# Design review of a minibinder against an archaeal tRNA-intron lyase

The target was a tRNA-intron lyase from Candidatus Altarchaeales, a type of enzyme that cuts introns out of precursor tRNAs. The sequence used may represent a single domain of the protein.

Target sequence: MKKVTGILSGTRILCRDKSTIEKYIFLGDEAKKLGGFSVIEGLYLIEKGTLEVYDKNRIINFATLLEKGKNLTRDENFYIKYVVFRDLMSKGYMPATGFKFGVDFRVYDKKEEIKTAKTYEKNEKNISHSSNRMHSKFLIKVVPEEYISSFPGIAGDIRLAKAVNKNLIYAVVDKDSDILYYGIDIAKI

The starting minibinder, 66 residues long: GIEELKRKLLDFIARVMGGAQLLGEIDIEEIHLPDQSYLKLTTYFKDINADDDDIYKVTIRQFYDN

Folding the sequences together gives this model.
């Protein structure tokens, strides 16, 4: 299989292969603004065997890129964020950065977008608000199993999610890298 | 199993939200679909320190292969 070349530059992996970008970066802001991948996206594509990453003209592997990502972000939860990203991709979701919403990921259902684009592309204007109401949108905050918070913190996260009409999820990762997804909402107003 | 997932849900509530008061038992459903099955655990709770009447809902789903 032919691998695509990426060049590590700061916190981005620059890639000029337009077809690969379109295939693996679906609707994320990074794809539109910068071209290429985040470190987390790069880790995923290396593990799939799709991407080779170069730093200073030397190829680097998964472990080295992971270490660089942890150092660049200074995020002790960087690895478990990759673990959640990988899991969401395997389930057919399209995780993009949630930075603008104060969370780790925002998620679109990849299966729904592929189905809509493939089958009804030329009839899209005939598909009303139903298509928009069928798309589930989630905000995902990735935390380790020992995570501690508070009611003000949780309430704040819920209010932000409701303000942008999205569902809040906490992705809790245990020591074995197993993930549980907890949906949280206010049931009574 | 079910008991382990129930303990994880209760631990999450306790760790994440100090002062949570459960508003009943954990609702447990098993859902059987043609291609997979899943457990759905739901419970409700409130903040004992809050001045409001807000009720929070938390839900987990755990899927199985057939």
């Amino acid at each position: 299989m032919k691998k695509v070349t990426g060049i590590l530059s700061g916190t981005r992996i620059l890639c000029r292969d337009k077809s690969t970008i379109e295939k693996y970066i679906f609707l994320g802001d990074e794809a539109k603004k910068l071209g290429g991948f985040s470190v987390i996206e790069g880790l995923y594509l290396i593990e799939k065997g799709t991407l080779e990453v170069y730093d200073k003209n030397r190829i680097i592997n998964f472990a080295t890129l992971l270490e660089k990502g942890k150092n660049l972000t200074r995020d002790e939860n960087f690895y478990i964020k990759y673990v959640v990203f990988r899991d969401l991709m395997s389930k057919g979701y399209m995780p993009a950065t949630g930075f603008k919403f104060g969370v780790d990921f925002r998620v679109y259902d990849k299966k729904e977008e592929i189905k809509t684009a493939k089958t009804y592309e030329k009839n899209e204007k005939n598909i009303s608000h139903s298509s928009n109401r069928m798309h589930s949108k989630f905000l995902i905050k990735v935390v380790p199993e020992e995570y501690i918070s508070s009611f003000p913190g949780i309430a704040g996260d819920i209010r932000l999610a409701k303000a942008v009409n999205k569902n809040l999820i906490y992705a809790v990762v245990d020591k074995d890298s197993d993930i549980l997804y907890y949906g949280i909402d206010i049931a009574k107003i | 199993g079910i008991e382990e997932l129930k303990r994880k849900l209760l631990d999450f509530i306790a760790r994440v939200m100090g002062g949570a008061q459960l508003l009943g038992e954990i609702d447990i459903e098993e859902i059987h679909l043609p291609d997979q099955s899943y457990l759905k655990l739901t419970t409700y709770f409130k903040d004992i320190n809050a001045d409001d009447d807000d009720i929070y809902k938390v839900t987990i789903r755990q899927f199985y292969d057939n």

The site on the target combined a β-strand, running from Leu180 to Ile186, with a loop from Glu145 to Ser150 and the helix that follows it. Much of its surface was hydrophobic: the helix presented Phe151, Ile154 and Ile158, while the strands presented Tyr170, Val172, Leu180, Tyr182 and Ile184.

In the starting design, the binder's fourth strand paired with the target's strand through backbone hydrogen bonds. Its first helix lay across the target's sheet and reached the loop, and residues from several binder segments gathered around the target's Phe151.

All structures and changes in binding described here were predicted by computation, and none was observed in an experiment. Each round made one edit to the parent sequence, meaning the best design up to that point, and was judged against it.

## Round 1: aspartate in place of Val58

Aspartate in place of Val58, in the binder's fourth strand, was predicted to be very harmful. Valine had rested against the target's Tyr182 and Ile184, whereas the variant could not be placed on the target with any confidence. A likely reason was the cost of burying a charge among hydrophobic side chains, perhaps compounded by aspartate's poor fit to β-strands. Val58 stayed.

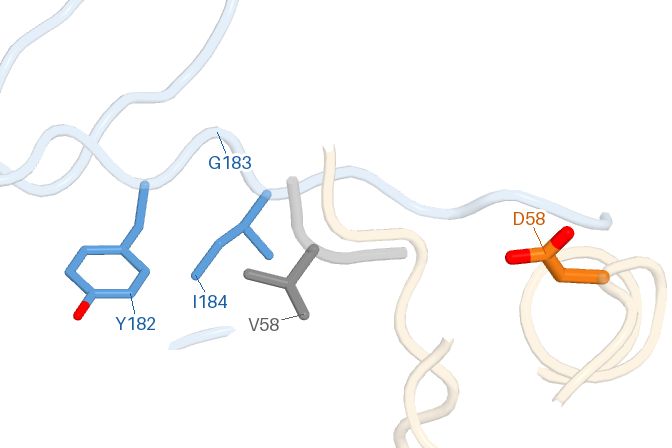
Aspartate (orange) in place of the binder's Val58 (gray), with the variant laid onto the parent's pose and the target's Tyr182, Gly183 and Ile184 in blue. Only one of the repeated predictions is pictured each time, with dashes for its possible hydrogen bonds; the discussion ignores those that don't recur across predictions.

## Round 2: arginine in place of Lys46

With arginine in place of Lys46, in the third strand, the design scored level with the parent sequence. Both side chains only grazed the target's Phe151, so exchanging one long, positive residue for another presumably mattered little. Elsewhere, the binder's Ile55 shifted from the target's Lys188 to Ile189. The edit was not kept.

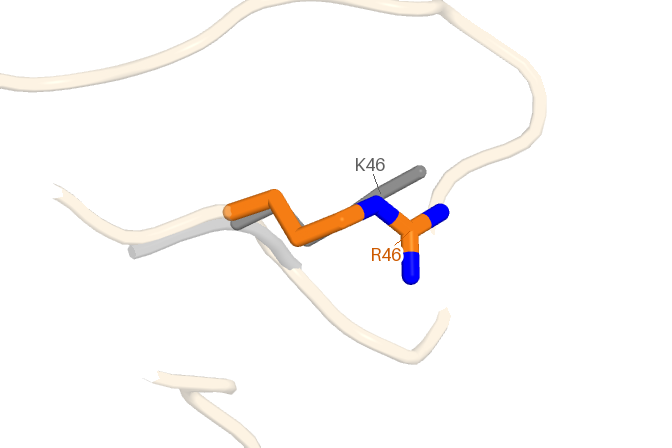
Arginine in place of the binder's Lys46, with no target residue near enough to be drawn.

## Round 3: glutamate in place of Gln21

Glutamate in place of Gln21, in the first strand, was predicted to be harmless but brought no gain. Neither residue kept a steady contact with the target, which suggested that the new charge lay outside the interface. The binder's Ile55 lost its contact with the target's Lys188 at no apparent cost, and the parent sequence stood.

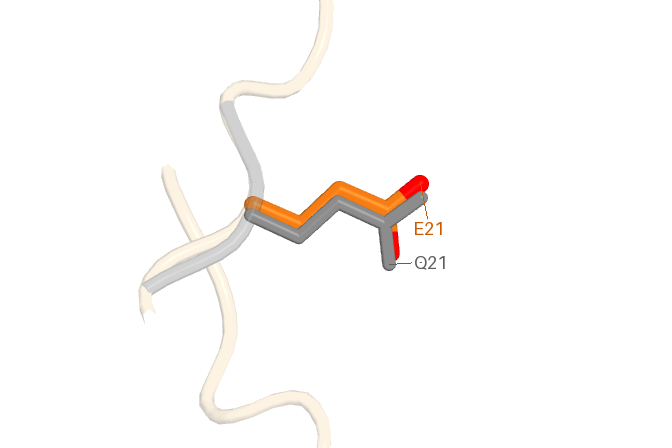
Glutamate in place of the binder's Gln21, with no target residue within drawing range.

## Round 4: tyrosine in place of Arg61

Tyrosine in place of Arg61, in the fourth strand, outperformed the parent sequence in silico. Arginine had only brushed the target's Tyr181. Tyrosine lay against that residue and also formed a backbone-to-backbone hydrogen bond with it, extending the pairing between the strands. The binder's Phe63 gained a contact with the target's Lys91, while its Ile55 parted from the target's Lys188.

Arginine has the same backbone groups, so the new hydrogen bond was probably an indirect effect: an aromatic residue that favors strands may have held this stretch closer to its partner. Tyr61 was carried forward.

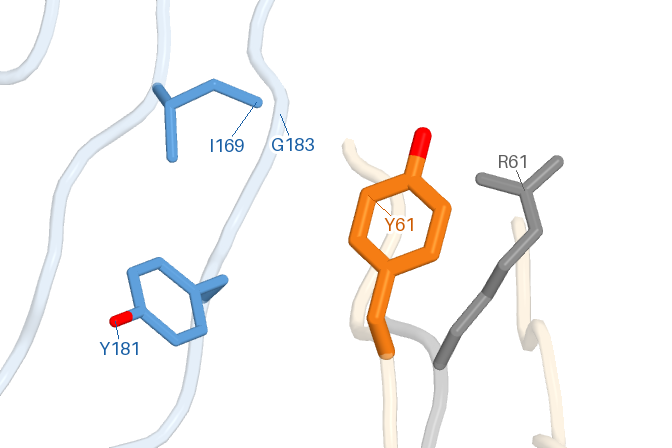
Tyrosine in place of the binder's Arg61, with the target's Ile169, Tyr181 and Gly183.

## Round 5: valine in place of Ile60

Predicted affinity was essentially unchanged with valine in place of Ile60, also in the fourth strand. Valine is one carbon smaller but similarly β-branched, and it still reached the target's Leu180 and Tyr182, which apparently sufficed. The binder's Val16 lost a backbone hydrogen bond to the target's Ser149, and its Tyr61 lost side-chain packing with the target's Tyr181, without a clear penalty. Ile60 was retained.

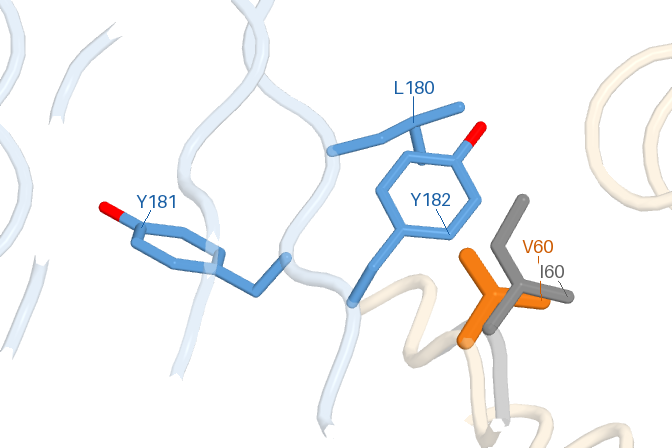
Valine in place of the binder's Ile60, beside the target's Leu180, Tyr181 and Tyr182.

## Round 6: glutamate in place of Leu10

Glutamate in place of Leu10, in the first helix, scored below the parent sequence. The contacts did not explain this. Neither residue engaged the target steadily, and the only change was an added hydrogen bond from the binder's Arg15 to the backbone of the target's Tyr147. Leucine may have supported the binder's own fold in a way that a charged residue could not. The edit was dropped.

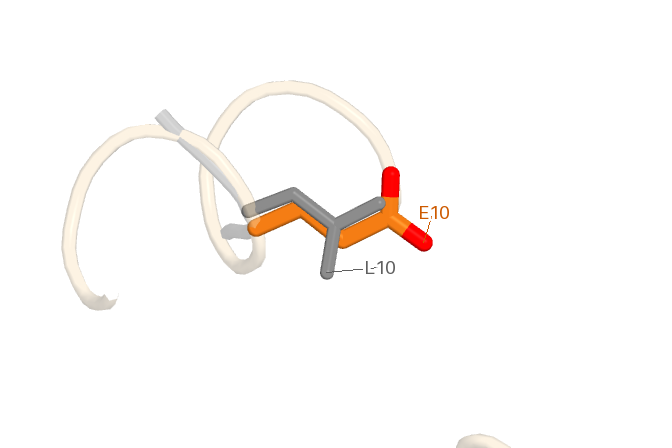
Glutamate in place of the binder's Leu10, with no target residue close enough to appear.

## Round 7: histidine in place of Arg15

Histidine in place of Arg15, late in the first helix, was predicted to be neutral. Arginine had hydrogen-bonded to the backbone of the target's Glu145 and leaned on Glu146, while the shorter histidine merely skimmed the target's Tyr147 and Ile148. Arginine's contacts therefore seemed to contribute little, as is common for polar interactions that compete with water. Arg15 remained.

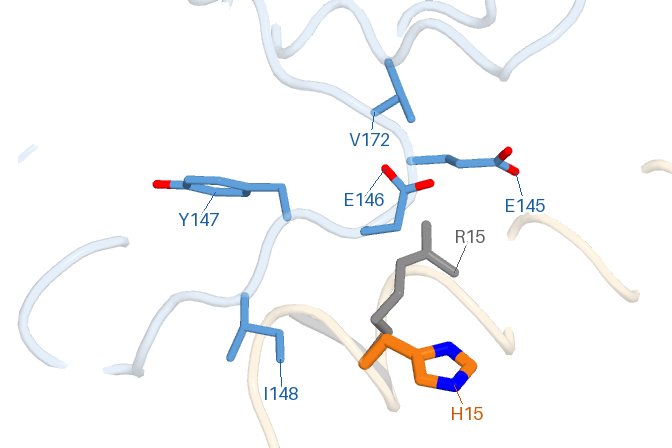
Histidine in place of the binder's Arg15, with the target's Glu145, Glu146, Tyr147, Ile148 and Val172.

## Round 8: tyrosine in place of Leu5

The variant with tyrosine in place of Leu5, early in the first helix, underperformed in silico. Tyrosine made fuller contact with the target's Leu180 than leucine had, but the binder's Tyr61 no longer lay against the target's Tyr181. The same loss had been tolerated in round 5, so it was a weak explanation on its own. The bulkier ring may have disturbed how the helix sat. Leu5 was kept.

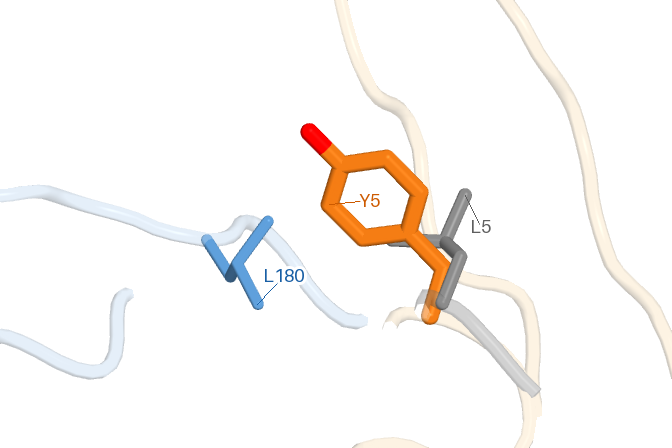
Tyrosine in place of the binder's Leu5, next to the target's Leu180.

## Round 9: isoleucine in place of Phe45

Predicted affinity was higher with isoleucine in place of Phe45, in the third strand. Both residues pressed against the target's Phe151, so that contact did not require an aromatic partner. Elsewhere, the binder's Gln62 gained a contact with the target's Leu180, and its Val16 lost the backbone hydrogen bond to the target's Ser149.

These changes offered no clear cause. Isoleucine may have steadied the strand, as β-branched residues often do, or fitted more easily among the binder residues around the target's ring. Ile45 joined Tyr61 in the parent sequence.

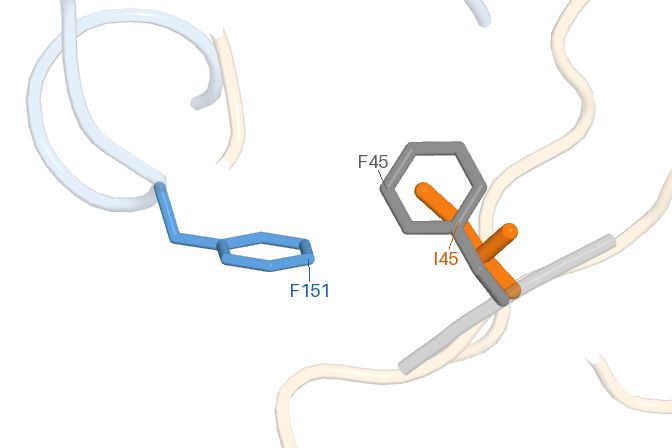
Isoleucine in place of the binder's Phe45, with the target's Phe151.

## Round 10: leucine in place of Phe12

Leucine in place of Phe12, in the first helix, was predicted to be harmful. The phenyl ring had spanned the target's Tyr170, Val172, Tyr182 and Ile184, of which leucine reached only Tyr182.

The end of the helix also rearranged. The binder's Val16 left the target's Tyr147 and Ile154 for Phe151 and lost its backbone hydrogen bond to Ser150. The binder's Met17 gained a contact with the target's Ile148 and a backbone hydrogen bond to Ser149. Leucine was probably too small to fill the space, and the new contacts did not appear to compensate. Phe12 stayed.

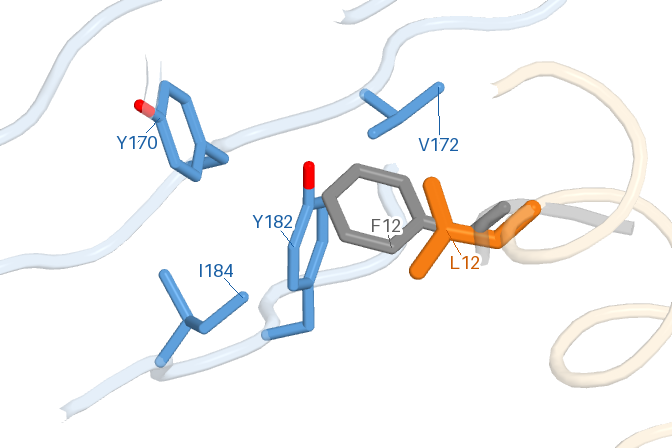
Leucine in place of the binder's Phe12, with the target's Tyr170, Val172, Tyr182 and Ile184.

## Round 11: glutamate in place of Lys8

Glutamate in place of Lys8, a charge reversal in the first helix, scored about the same as the parent sequence. Lysine had formed a salt bridge with the target's Asp174 in the starting design, but by this round it only rested on Leu180. Glutamate preserved that contact and added a backbone hydrogen bond to the target's Tyr182.

The binder's Val16 regained its bond to the target's Ser149, while binder residues Ile55, Val58 and Gln62 lost contact with the target's Ile189, Ile184 and Leu180, respectively. The sign of the charge seemed unimportant here, and the edit was not adopted.

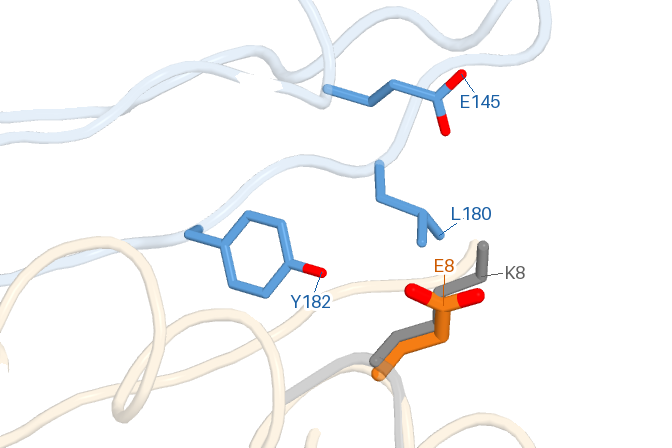
Glutamate in place of the binder's Lys8, with the target's Glu145, Leu180 and Tyr182.

## Round 12: proline in place of Gly18

Proline in place of Gly18, in the loop after the first helix, was predicted to be helpful. Glycine had made only glancing contact with the target's Phe151, and proline's contacts with Ser149, Ser150 and Phe151 were similarly faint, so packing hardly accounted for the gain. Glycine allows the most backbone freedom and proline the least. A stiffer loop may have held the binder's Val16 and Met17 ready to meet the target. Pro18 was carried forward with Ile45 and Tyr61.

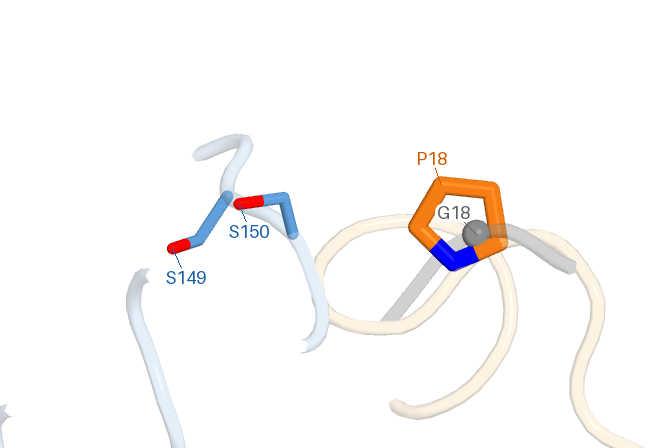
Proline in place of the binder's Gly18, near the target's Ser149 and Ser150.

## Round 13: methionine in place of Lys46

Methionine in place of Lys46 made no appreciable difference in silico. Like lysine and arginine, it scarcely reached the target's Phe151. Side chains alternate faces along a strand, so this one probably pointed away from the surface engaged by the binder's Ile45 and Asp47. The parent sequence kept its lysine.

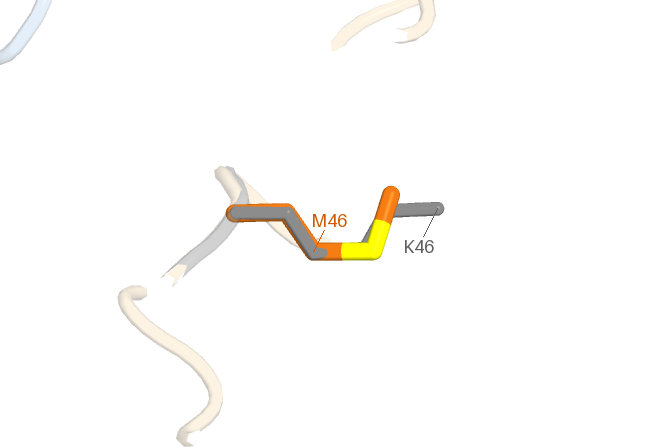
Methionine in place of the binder's Lys46, with no target residue near enough to show.

## Round 14: glutamine in place of Met17

With glutamine in place of Met17, just beyond the first helix, predicted affinity was lower. Methionine had nestled against the target's Phe151 and Ile154, whereas glutamine made no lasting contact. The binder's Val16 also stopped packing against the target's Ser149. The two side chains are similar in length, which pointed to polarity as the cause: an amide gains little by leaving water for a hydrophobic surface. Met17 was retained.

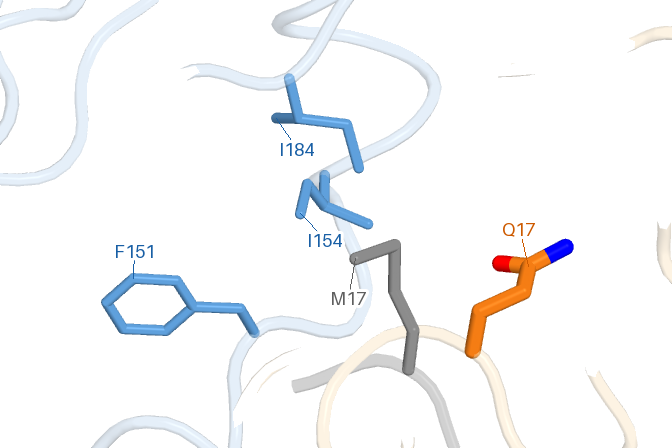
Glutamine in place of the binder's Met17, with the target's Phe151, Ile154 and Ile184.

## Round 15: leucine in place of Phe12, alongside Pro18

Leucine in place of Phe12, now in a parent sequence containing Pro18, scored far below that parent. Leucine touched the target's Leu180 and Tyr182 but again missed Tyr170, Val172 and Ile184. The binder's Lys8 and Leu9 came away from the target's Leu180 and Tyr182, respectively, and the backbone hydrogen bond with the target's Ser149 passed from the binder's Arg15 to Val16.

New contacts from the binder's Pro18 and Tyr56 to the target's Ile148 and Ile184, respectively, did not rescue the variant. The penalty exceeded that of round 10, possibly because the stiffer loop was less able to adjust. The edit was rejected.

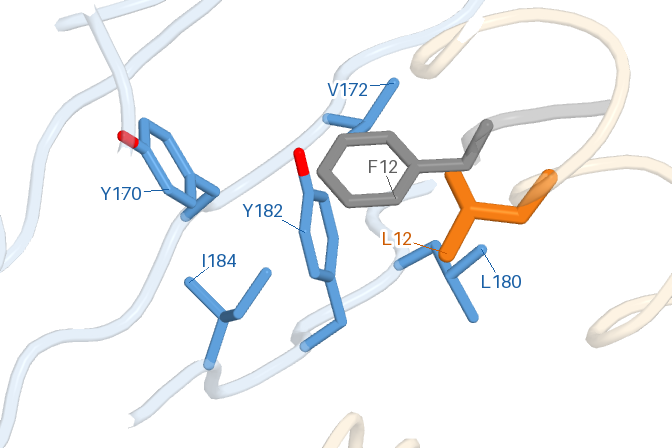
Leucine in place of the binder's Phe12, with the target's Tyr170, Val172, Leu180, Tyr182 and Ile184.

## The design with Pro18, Ile45 and Tyr61

The best sequence overall: GIEELKRKLLDFIARVMPGAQLLGEIDIEEIHLPDQSYLKLTTYIKDINADDDDIYKVTIYQFYDN

This design carried proline in place of Gly18, isoleucine in place of Phe45 and tyrosine in place of Arg61. It scored far above the starting design, and its interface was predicted with confidence. Backbone hydrogen bonds joined the binder's Ile55, Lys57, Thr59 and Tyr61 to the target's Ala187, Asp185, Gly183 and Tyr181, respectively. The model also showed a salt bridge between the binder's Asp35 and the target's Lys110, which no edit tested.

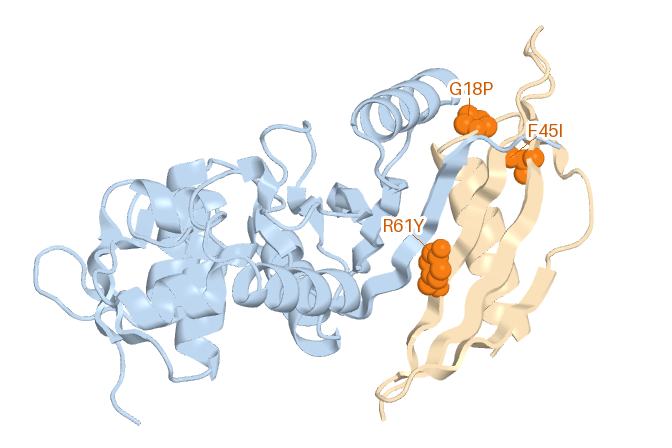
The whole final complex, with the target in pale blue, the binder in pale orange and the side chains that differ from the start (Pro18, Ile45 and Tyr61) as orange spheres.

## What the predictions favored at this site

The predictions favored a binder that paired with the target's strand and covered the hydrophobic surface beside it. Three binder positions appeared to carry much of that packing: a large aromatic at 12 for the target's Tyr170, Val172, Tyr182 and Ile184; a nonpolar chain at 17 for its Phe151 and Ile154; and a compact hydrophobic residue at 58 beside its Ile184. Each was compared with only one alternative. The models also preferred tyrosine at binder position 61, isoleucine at 45 and proline at 18, possibly as much for backbone shape as for direct contact.

Binder positions 8, 15, 21 and 46 tolerated the changes tried, and position 60 accepted either isoleucine or valine. The predictions argued against glutamine at 17, tyrosine at 5 and glutamate at 10, even though position 10 made no steady contact with the target. They argued most strongly against placing an acidic side chain at 58 or reducing the aromatic ring at 12 to leucine.